The starting design was an 89-residue minibinder that lay against its target, a TetR family transcriptional regulator from Flavobacteriia, using its first two helices.

Target sequence: MTRKKQILQTAALLFKERGYSAVTMRDLAAAMDMKAASLYNHISGKQEILATLILEVAHEFTTGMDAVELDDKSAFAKAEQLILLHIKIALEYTNALAVLNTDWMHLEGAAYQEYILLRKTYELDFKKILQSGISTGEFKNISVETMLFNLLSTLRSIYLWIPKKSATEVADLKKELPQILLTGISS

Starting design: DDESERSDLNMARRIIDDIRRAIREFSDDDDDDDDDEDRERRRRLKARRMRRNGPRLAIAFSVWIESGNEELGALLRKVMDLYFELKRQ

Folding the sequences together gives this model.
Amino acid sequence: MTRKKQILQTAALLFKERGYSAVTMRDLAAAMDMKAASLYNHISGKQEILATLILEVAHEFTTGMDAVELDDKSAFAKAEQLILLHIKIALEYTNALAVLNTDWMHLEGAAYQEYILLRKTYELDFKKILQSGISTGEFKNISVETMLFNLLSTLRSIYLWIPKKSATEVADLKKELPQILLTGISS
Amino acid sequence: DDESERSDLNMARRIIDDIRRAIREFSDDDDDDDDDEDRERRRRLKARRMRRNGPRLAIAFSVWIESGNEELGALLRKVMDLYFELKRQ
């Protein structure tokens, strides 16, 4: 593992525990047992760390959505795949996903613009899948905005409780959460 | 300020590098051994990435306009040429 990746992992934990604004480059240097000057050999500052952590996760969602959109499956099956994608990312990117959910508004400049673009694109793509399901009769003919809000409100909250779950509980979640979320909108 | 400009330049370079890699992947995927279903999936993926990458290039372009950075300008010219050549295919 590269030194830069070690810095990013430690920073993700500190940002998750204390919040982005409360963590200084000196705090990070201390946690890494490095001088602050040595950190600047690898990264340009706190904003670069935040952007890297958040955009890596945002791109994982983007890549996962690309795969779901390309799959030749029903809208219901695609919605299931997206629910499973959220669980997968919460498990694989636990600290960085927490930072994304709590600190995205601290992004600045081009990184902020990139994140907003990726987030809006993901939401539009999810909405298209739901609209397709309404058109085919797989989903109830109700507001697609309400469907999306309901689904994403739940899915964006799972980072709060996934770290507290055993492997067995996670396996049960993968089976049960799609059923719970999709029954209410199914025709 | 200087930190904000450096951060934007780094982000713009990252965007350009991501797009260049994606273009190379599409160029390298012309394999006669692929079946028709795999070709169609790659075509759809190409179209989705092209739609997404246009606005991303605009973000990098805005950073170049604000900074005047010559290295970024050269990188942008190269990727813009590749992007529009790929879009014509």

On binder helix 1, Met11 nestled among the target's Leu55, Ala110, Ala111 and Glu114, while Asp8 and Arg14 hydrogen-bonded to the target's Ala110 backbone and Thr52, respectively. Helix 2 presented Arg48, Arg52 and Arg56 to acidic target residues, with Leu45, Pro55 and Ile59 adding nonpolar contact. Every structure described here, and every gain, loss or neutral result, was a computed estimate rather than a measurement.

Each trial mutated the best binder so far, called the parent. The first changed Arg6 to Ala and Arg48 to Val. Arg6, on helix 1, only grazed the target's Ser44, whereas Arg48 lay against the target's Asp66 and Glu69 and formed salt bridges with Asp66 and Asp125. The pair was disfavored by the calculation, and the binder could not be placed reliably. Valine cannot pair with carboxylates, a plausible cause, although the mutations were not separated.

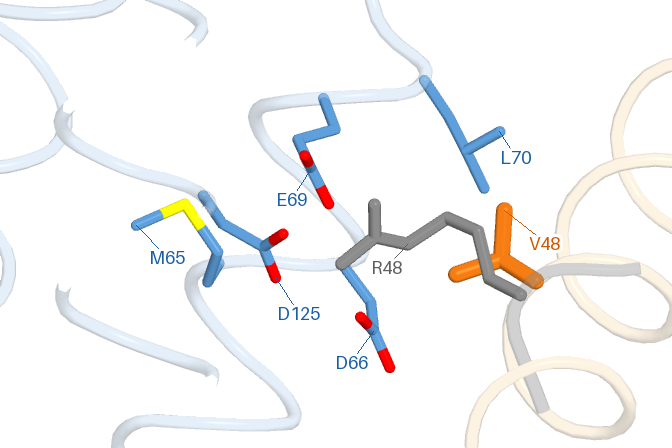
Arg48 to Val near the target's Asp66, Glu69 and Asp125, with the old side chain gray, the new one orange and target residues blue. These views use one predicted model apiece and draw its polar contacts as dashes; the discussion ignores those that don't recur across predictions.

Trial 2 combined Asp8 to Glu, at the hydrogen bond to the target's Ala110 backbone, with Arg48 to Gln, at the same salt bridges. The modelled interface deteriorated, leaving the binder's position uncertain. Glutamine is polar but uncharged, so polarity alone may not satisfy this acidic patch; the longer Glu8 could also have contributed.

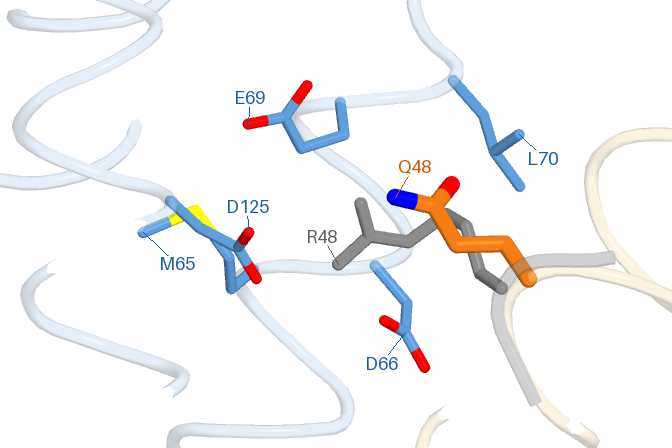
Arg48 to Gln, overlaid on the parent's pose, near the target's Asp66, Glu69 and Asp125.

Trial 3 changed Arg41 to Met and Leu45 to Gly on helix 2. Arg41 brushed the target's Leu70, and Leu45 rested against Asp66 and Leu70. The combination was predicted to be damaging, and no dependable arrangement emerged. Glycine offers no side chain to cover the target's leucine and tends to loosen a helix, which may explain the loss.

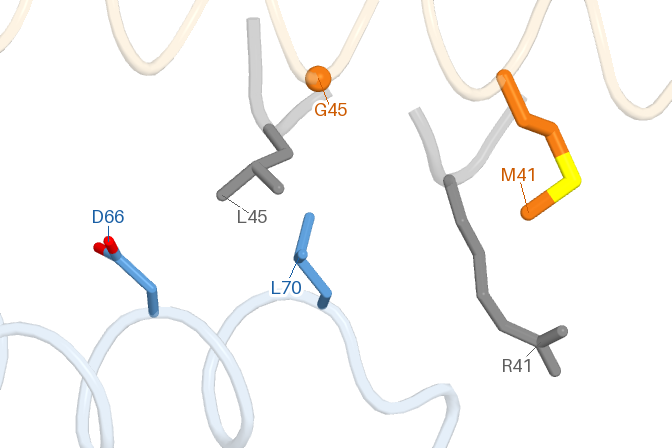
Leu45 to Gly and Arg41 to Met, overlaid on the parent's pose, beside the target's Asp66 and Leu70.

In trial 4, Arg6 to Ala, at the faint contact with the target's Ser44, accompanied Arg48 to Phe, at the acidic patch. The calculation disfavored this variant, whose placement was unreliable. Aromatic bulk apparently did not replace charge. All three substitutions of Arg48 removed its positive charge and fared poorly, though each had a companion mutation.

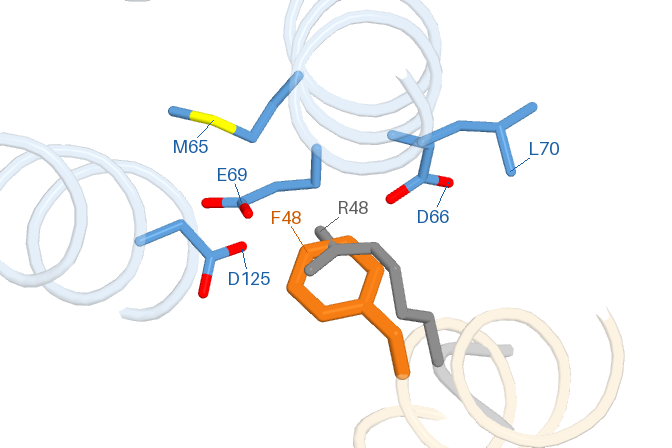
Arg48 to Phe near the target's Asp66, Glu69 and Asp125.

Trial 5 introduced Asn10 to Asp and Leu45 to Asp. Asn10, on helix 1, skimmed the target's Ser44 and Glu48, while Leu45 covered Asp66 and Leu70. The modelled interface deteriorated and had no well-defined geometry. Each mutation would bring a carboxylate near an acidic target residue, so repulsion was a likely factor, along with the lost leucine.

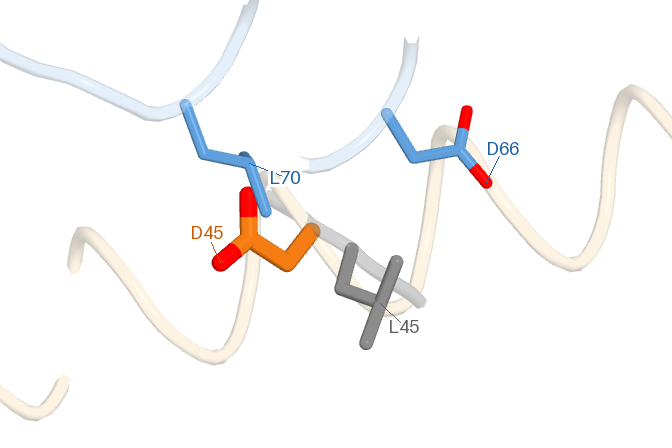
Leu45 to Asp, overlaid on the parent's pose, beside the target's Asp66 and Leu70.

Trial 6 made Ser4 to Arg and Arg41 to Lys. Ser4, early in helix 1, had no consistent partner, and Arg41 sat at the edge of the target's Leu70. The pair was strongly favored by the calculation and became the parent. Arg4 reached the target's Glu108, while Lys41 only grazed Leu70 and Asp71. A long, positive side chain meeting an acidic loop was the likelier source of the gain, though it was not isolated. The gain came despite the binder's Glu37 approaching the like-charged Asp72 of the target.

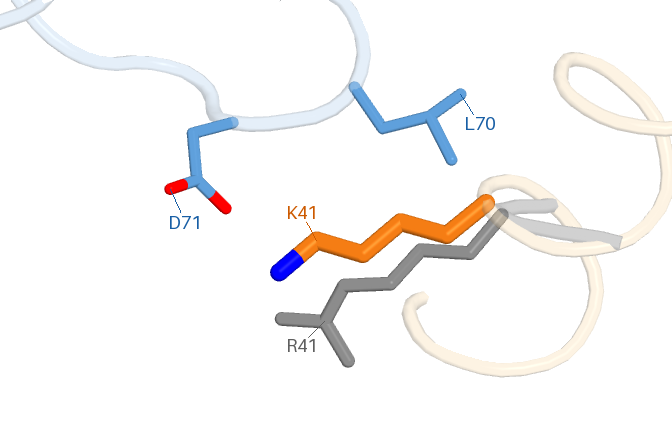
Arg41 to Lys near the target's Leu70 and Asp71.

Trial 7 made a single mutation, Arg56 to Leu, at a helix 2 residue that lay along the target's Glu114 and formed a salt bridge with it. This was predicted to be severely damaging, and the binder no longer had a trustworthy placement. Here the loss belonged to one position. Leucine supplies hydrocarbon surface but lacks arginine's reach and charge, suggesting that the ion pair mattered.

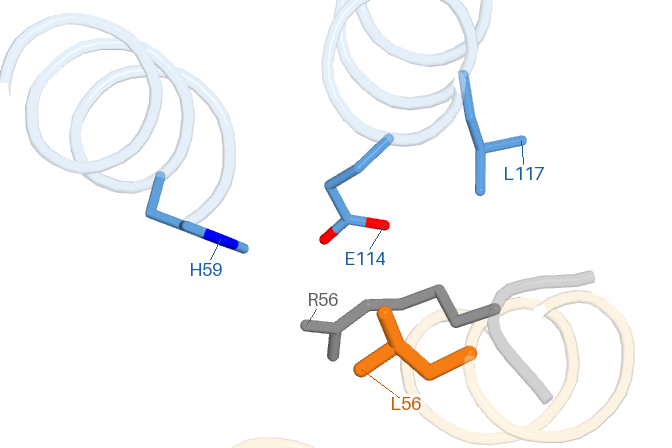
Arg56 to Leu, overlaid on the parent's pose, near the target's His59, Glu114 and Leu117.

Trial 8 paired Asp8 to Met with Ile59 to Arg. Asp8 bonded to the target's Ala110 backbone, and Ile59 fitted against Ala110, Gln113 and Glu114. The modelled interface deteriorated sharply, with no credible docking. Methionine is a poor hydrogen-bond partner, and arginine may have been too long for the isoleucine's niche despite the nearby acid; either could have been responsible.

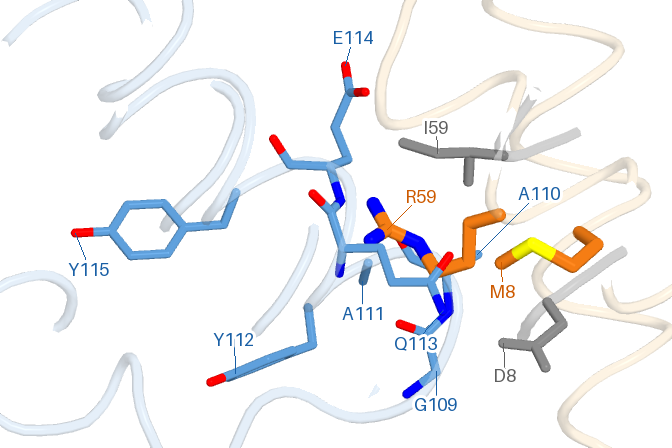
Ile59 to Arg and Asp8 to Met, overlaid on the parent's pose, near the target's Ala110, Gln113 and Glu114.

Trial 9 combined Asn10 to Arg, at a light contact with the target's Ser44 and Glu48, with Arg56 to Leu, at the salt bridge to Glu114. The variant was strongly disfavored by the calculation and could not be positioned with confidence. Since Leu56 alone had done similar harm, this showed only that Arg10 did not rescue it.

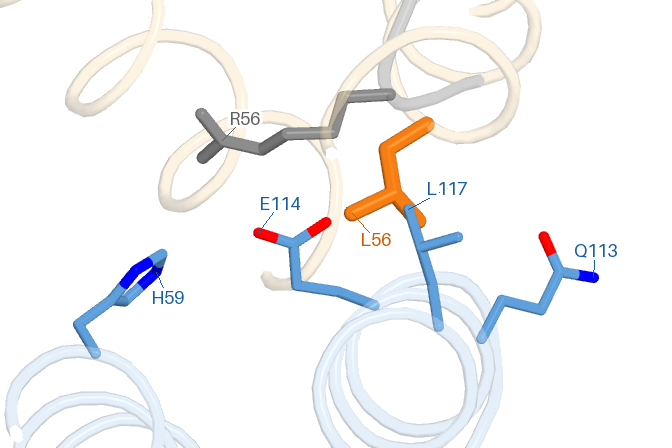
Arg56 to Leu, overlaid on the parent's pose, near the target's His59, Gln113, Glu114 and Leu117.

Trial 10 changed Pro55 to Gly, where the proline leaned on the target's Leu117 from within helix 2. The modelled interface improved, and the mutation was kept. Gly55 itself scarcely reached Leu117, but the binder's Arg52 gained contact with the target's Leu118. Proline lacks a backbone NH and distorts helices, so removing it may have let this segment settle more favorably.

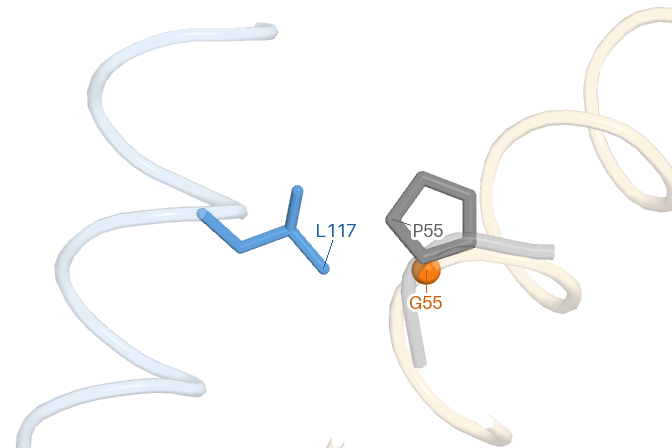
Pro55 to Gly beside the target's Leu117.

Trial 11 made Ser7 to Val and Asn10 to Met on helix 1. Ser7 lightly touched the target's Gln47 and Glu48, and Asn10 now brushed only Ser44. The pair was predicted to be advantageous and was carried forward. Val7 settled against Gln47 and Glu48, and Met10 against Glu48, while the binder's Glu3 gained contact with the target's Gly45 and a hydrogen bond to the Gln47 backbone. Glutamine and glutamate have hydrocarbon stems, which the new nonpolar side chains probably covered better; the credit could not be divided.

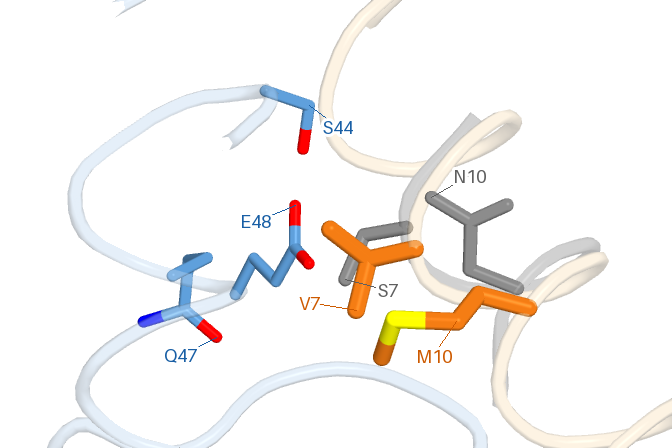
Ser7 to Val and Asn10 to Met near the target's Ser44, Gln47 and Glu48.

Trial 12 combined Met11 to Val with Glu71 to Asp. Met11 contacted the target's Leu55, Ala110, Ala111 and Glu114, whereas Glu71, on helix 3, had no lasting contact. The mutations were predicted to be tolerated, with no clear gain, so the parent stayed. Val11 kept only the alanines, and Asp71 remained unengaged. New contacts, from the binder's Asp8 to the target's Ala110 and from its Glu3 to the target's Glu48 backbone, may have offset the shorter reach.

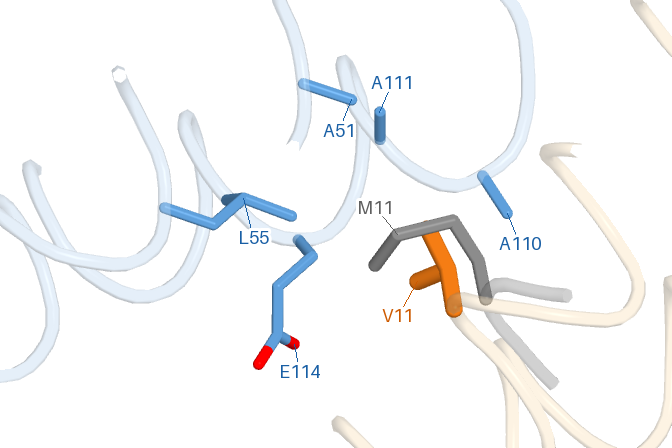
Met11 to Val near the target's Leu55, Ala110, Ala111 and Glu114.

Trial 13 changed Asp8 to Gln, at the bond to the target's Ala110 backbone, and Lys41 to Glu, at the fringe of its Leu70. The modelled interface deteriorated greatly. Gln8 kept the hydrogen bond and met the target's Gly109, and the binder's Arg49 gained a salt bridge to Asp66. However, the binder's Glu3 and Val7 lost their hold on the target's Gln47, and Met11 left Ala110. Glu41 lay near the target's Glu69, so charge repulsion, a displaced helix 1, or both may have been responsible.

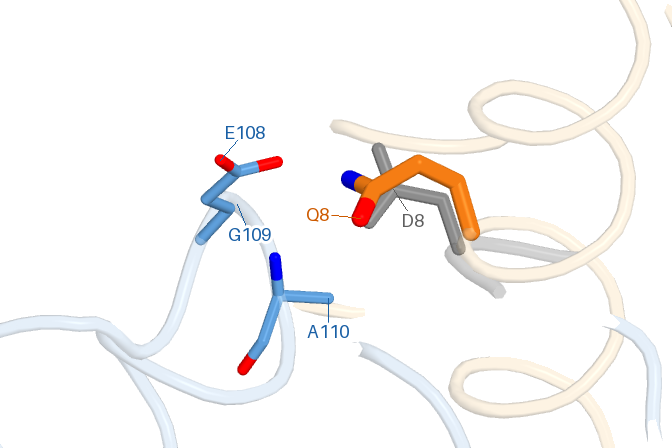
Asp8 to Gln near the target's Glu108, Gly109 and Ala110.

Trial 14 changed the binder's Glu70 to Ala, on helix 3 and without a regular target partner. The calculation was essentially indifferent, and the parent was retained. Ala70 also stayed clear of the target, which probably explained the neutrality, although the binder's Arg48 lost some close contact with the target's Asp66.

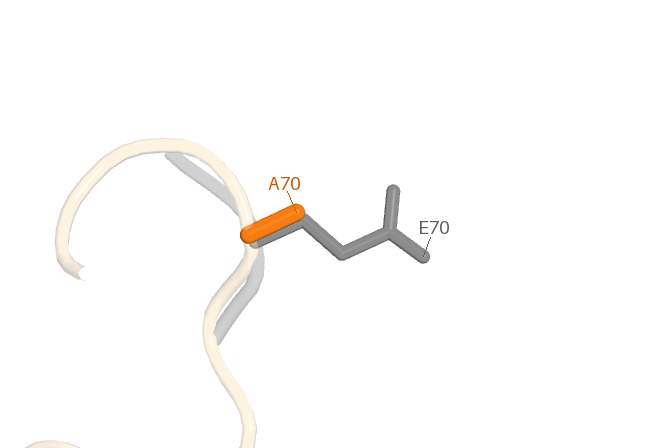
Glu70 to Ala, with no target residue near enough to be drawn.

Trial 15 made Arg52 to Asn and Asp81 to Arg. Arg52 lay against the target's Thr62 and Leu118 and paired with Asp66, while Asp81 on helix 3 made no sustained contact. The variant was predicted to be highly damaging, and its docking was unresolved. Short, neutral asparagine could probably replace neither the salt bridge nor the packing, making it the likelier cause.

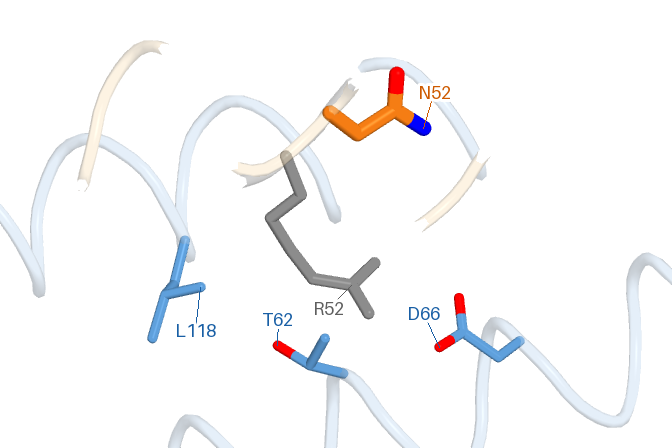
Arg52 to Asn, overlaid on the parent's pose, near the target's Thr62, Asp66 and Leu118.

Trial 16 combined Leu45 to Lys, against the target's Asp66 and Leu70, with Val79 to Ala, on helix 3 away from the interface. The calculation strongly disfavored it. Lys45 kept Leu70 but lost Asp66 despite their opposite charges. The binder's Arg44 lost its hydrogen bond to the Leu70 backbone, and its Ile15 and Ile59 left the target's Glu114, although Ile59 and Val63 found the target's Leu117 and Ala110, respectively. As with glycine and aspartate, the loss of leucine's nonpolar shape may have mattered, but Ala79 could also have disturbed the fold.

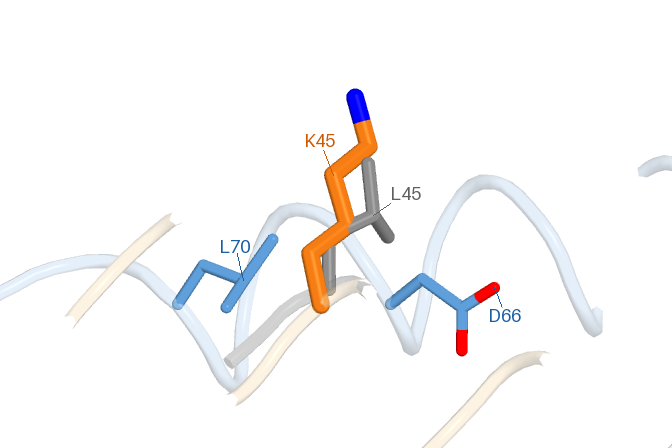
Leu45 to Lys beside the target's Asp66 and Leu70.

Trial 17 made Asp2 to Glu on helix 1 and Arg42 to His on helix 2, neither site having a stable target contact. The modelled interface was about as good as before, and the parent stood. Both new residues remained unengaged, consistent with little effect. The binder's Arg56 gained contact with the target's Leu117, while Arg48 loosened against Asp66.

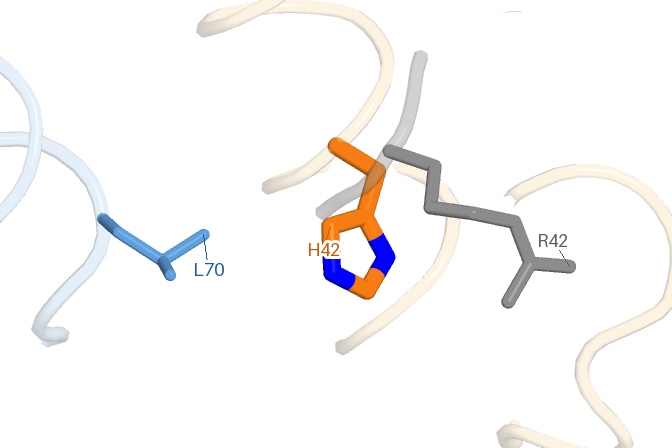
Arg42 to His near the target's Leu70.

The best design was therefore that of trial 11, carrying Ser4 to Arg, Ser7 to Val, Asn10 to Met, Arg41 to Lys and Pro55 to Gly. It was strongly favored over the start, and its predicted interface was confident. In this model, the binder's Arg4 and Arg44 also formed salt bridges with the target's Glu108 and Asp72, respectively.

Final design: DDERERVDLMMARRIIDDIRRAIREFSDDDDDDDDDEDREKRRRLKARRMRRNGGRLAIAFSVWIESGNEELGALLRKVMDLYFELKRQ

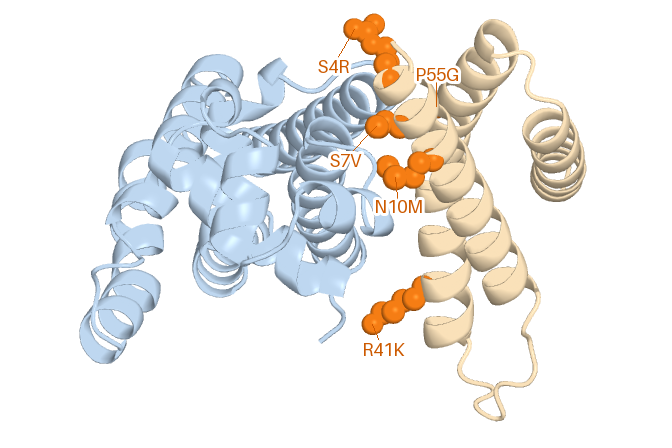
The final complex, with the target pale blue, the binder pale orange and side chains that differ from the start as orange spheres.

The predictions favored long, positive binder side chains facing the target's acids: Arg56 at Glu114, the best-isolated case, Arg48 and Arg52 around Asp66, and probably Arg4 at Glu108. They favored nonpolar packing from Leu45 against the target's Leu70, Ile59 near its Ala110, and Val7 and Met10 along its Gln47 and Glu48. Binder position 11 accepted methionine or valine, position 55 did better with glycine than proline, and Asp8 was best left in place, while the tested changes at positions 2, 42, 70 and 71 mattered little. The predictions argued against neutralizing the interface arginines or putting charge at 45 or 59, and against new acids at 10 or 41, although most of these warnings rested on paired mutations.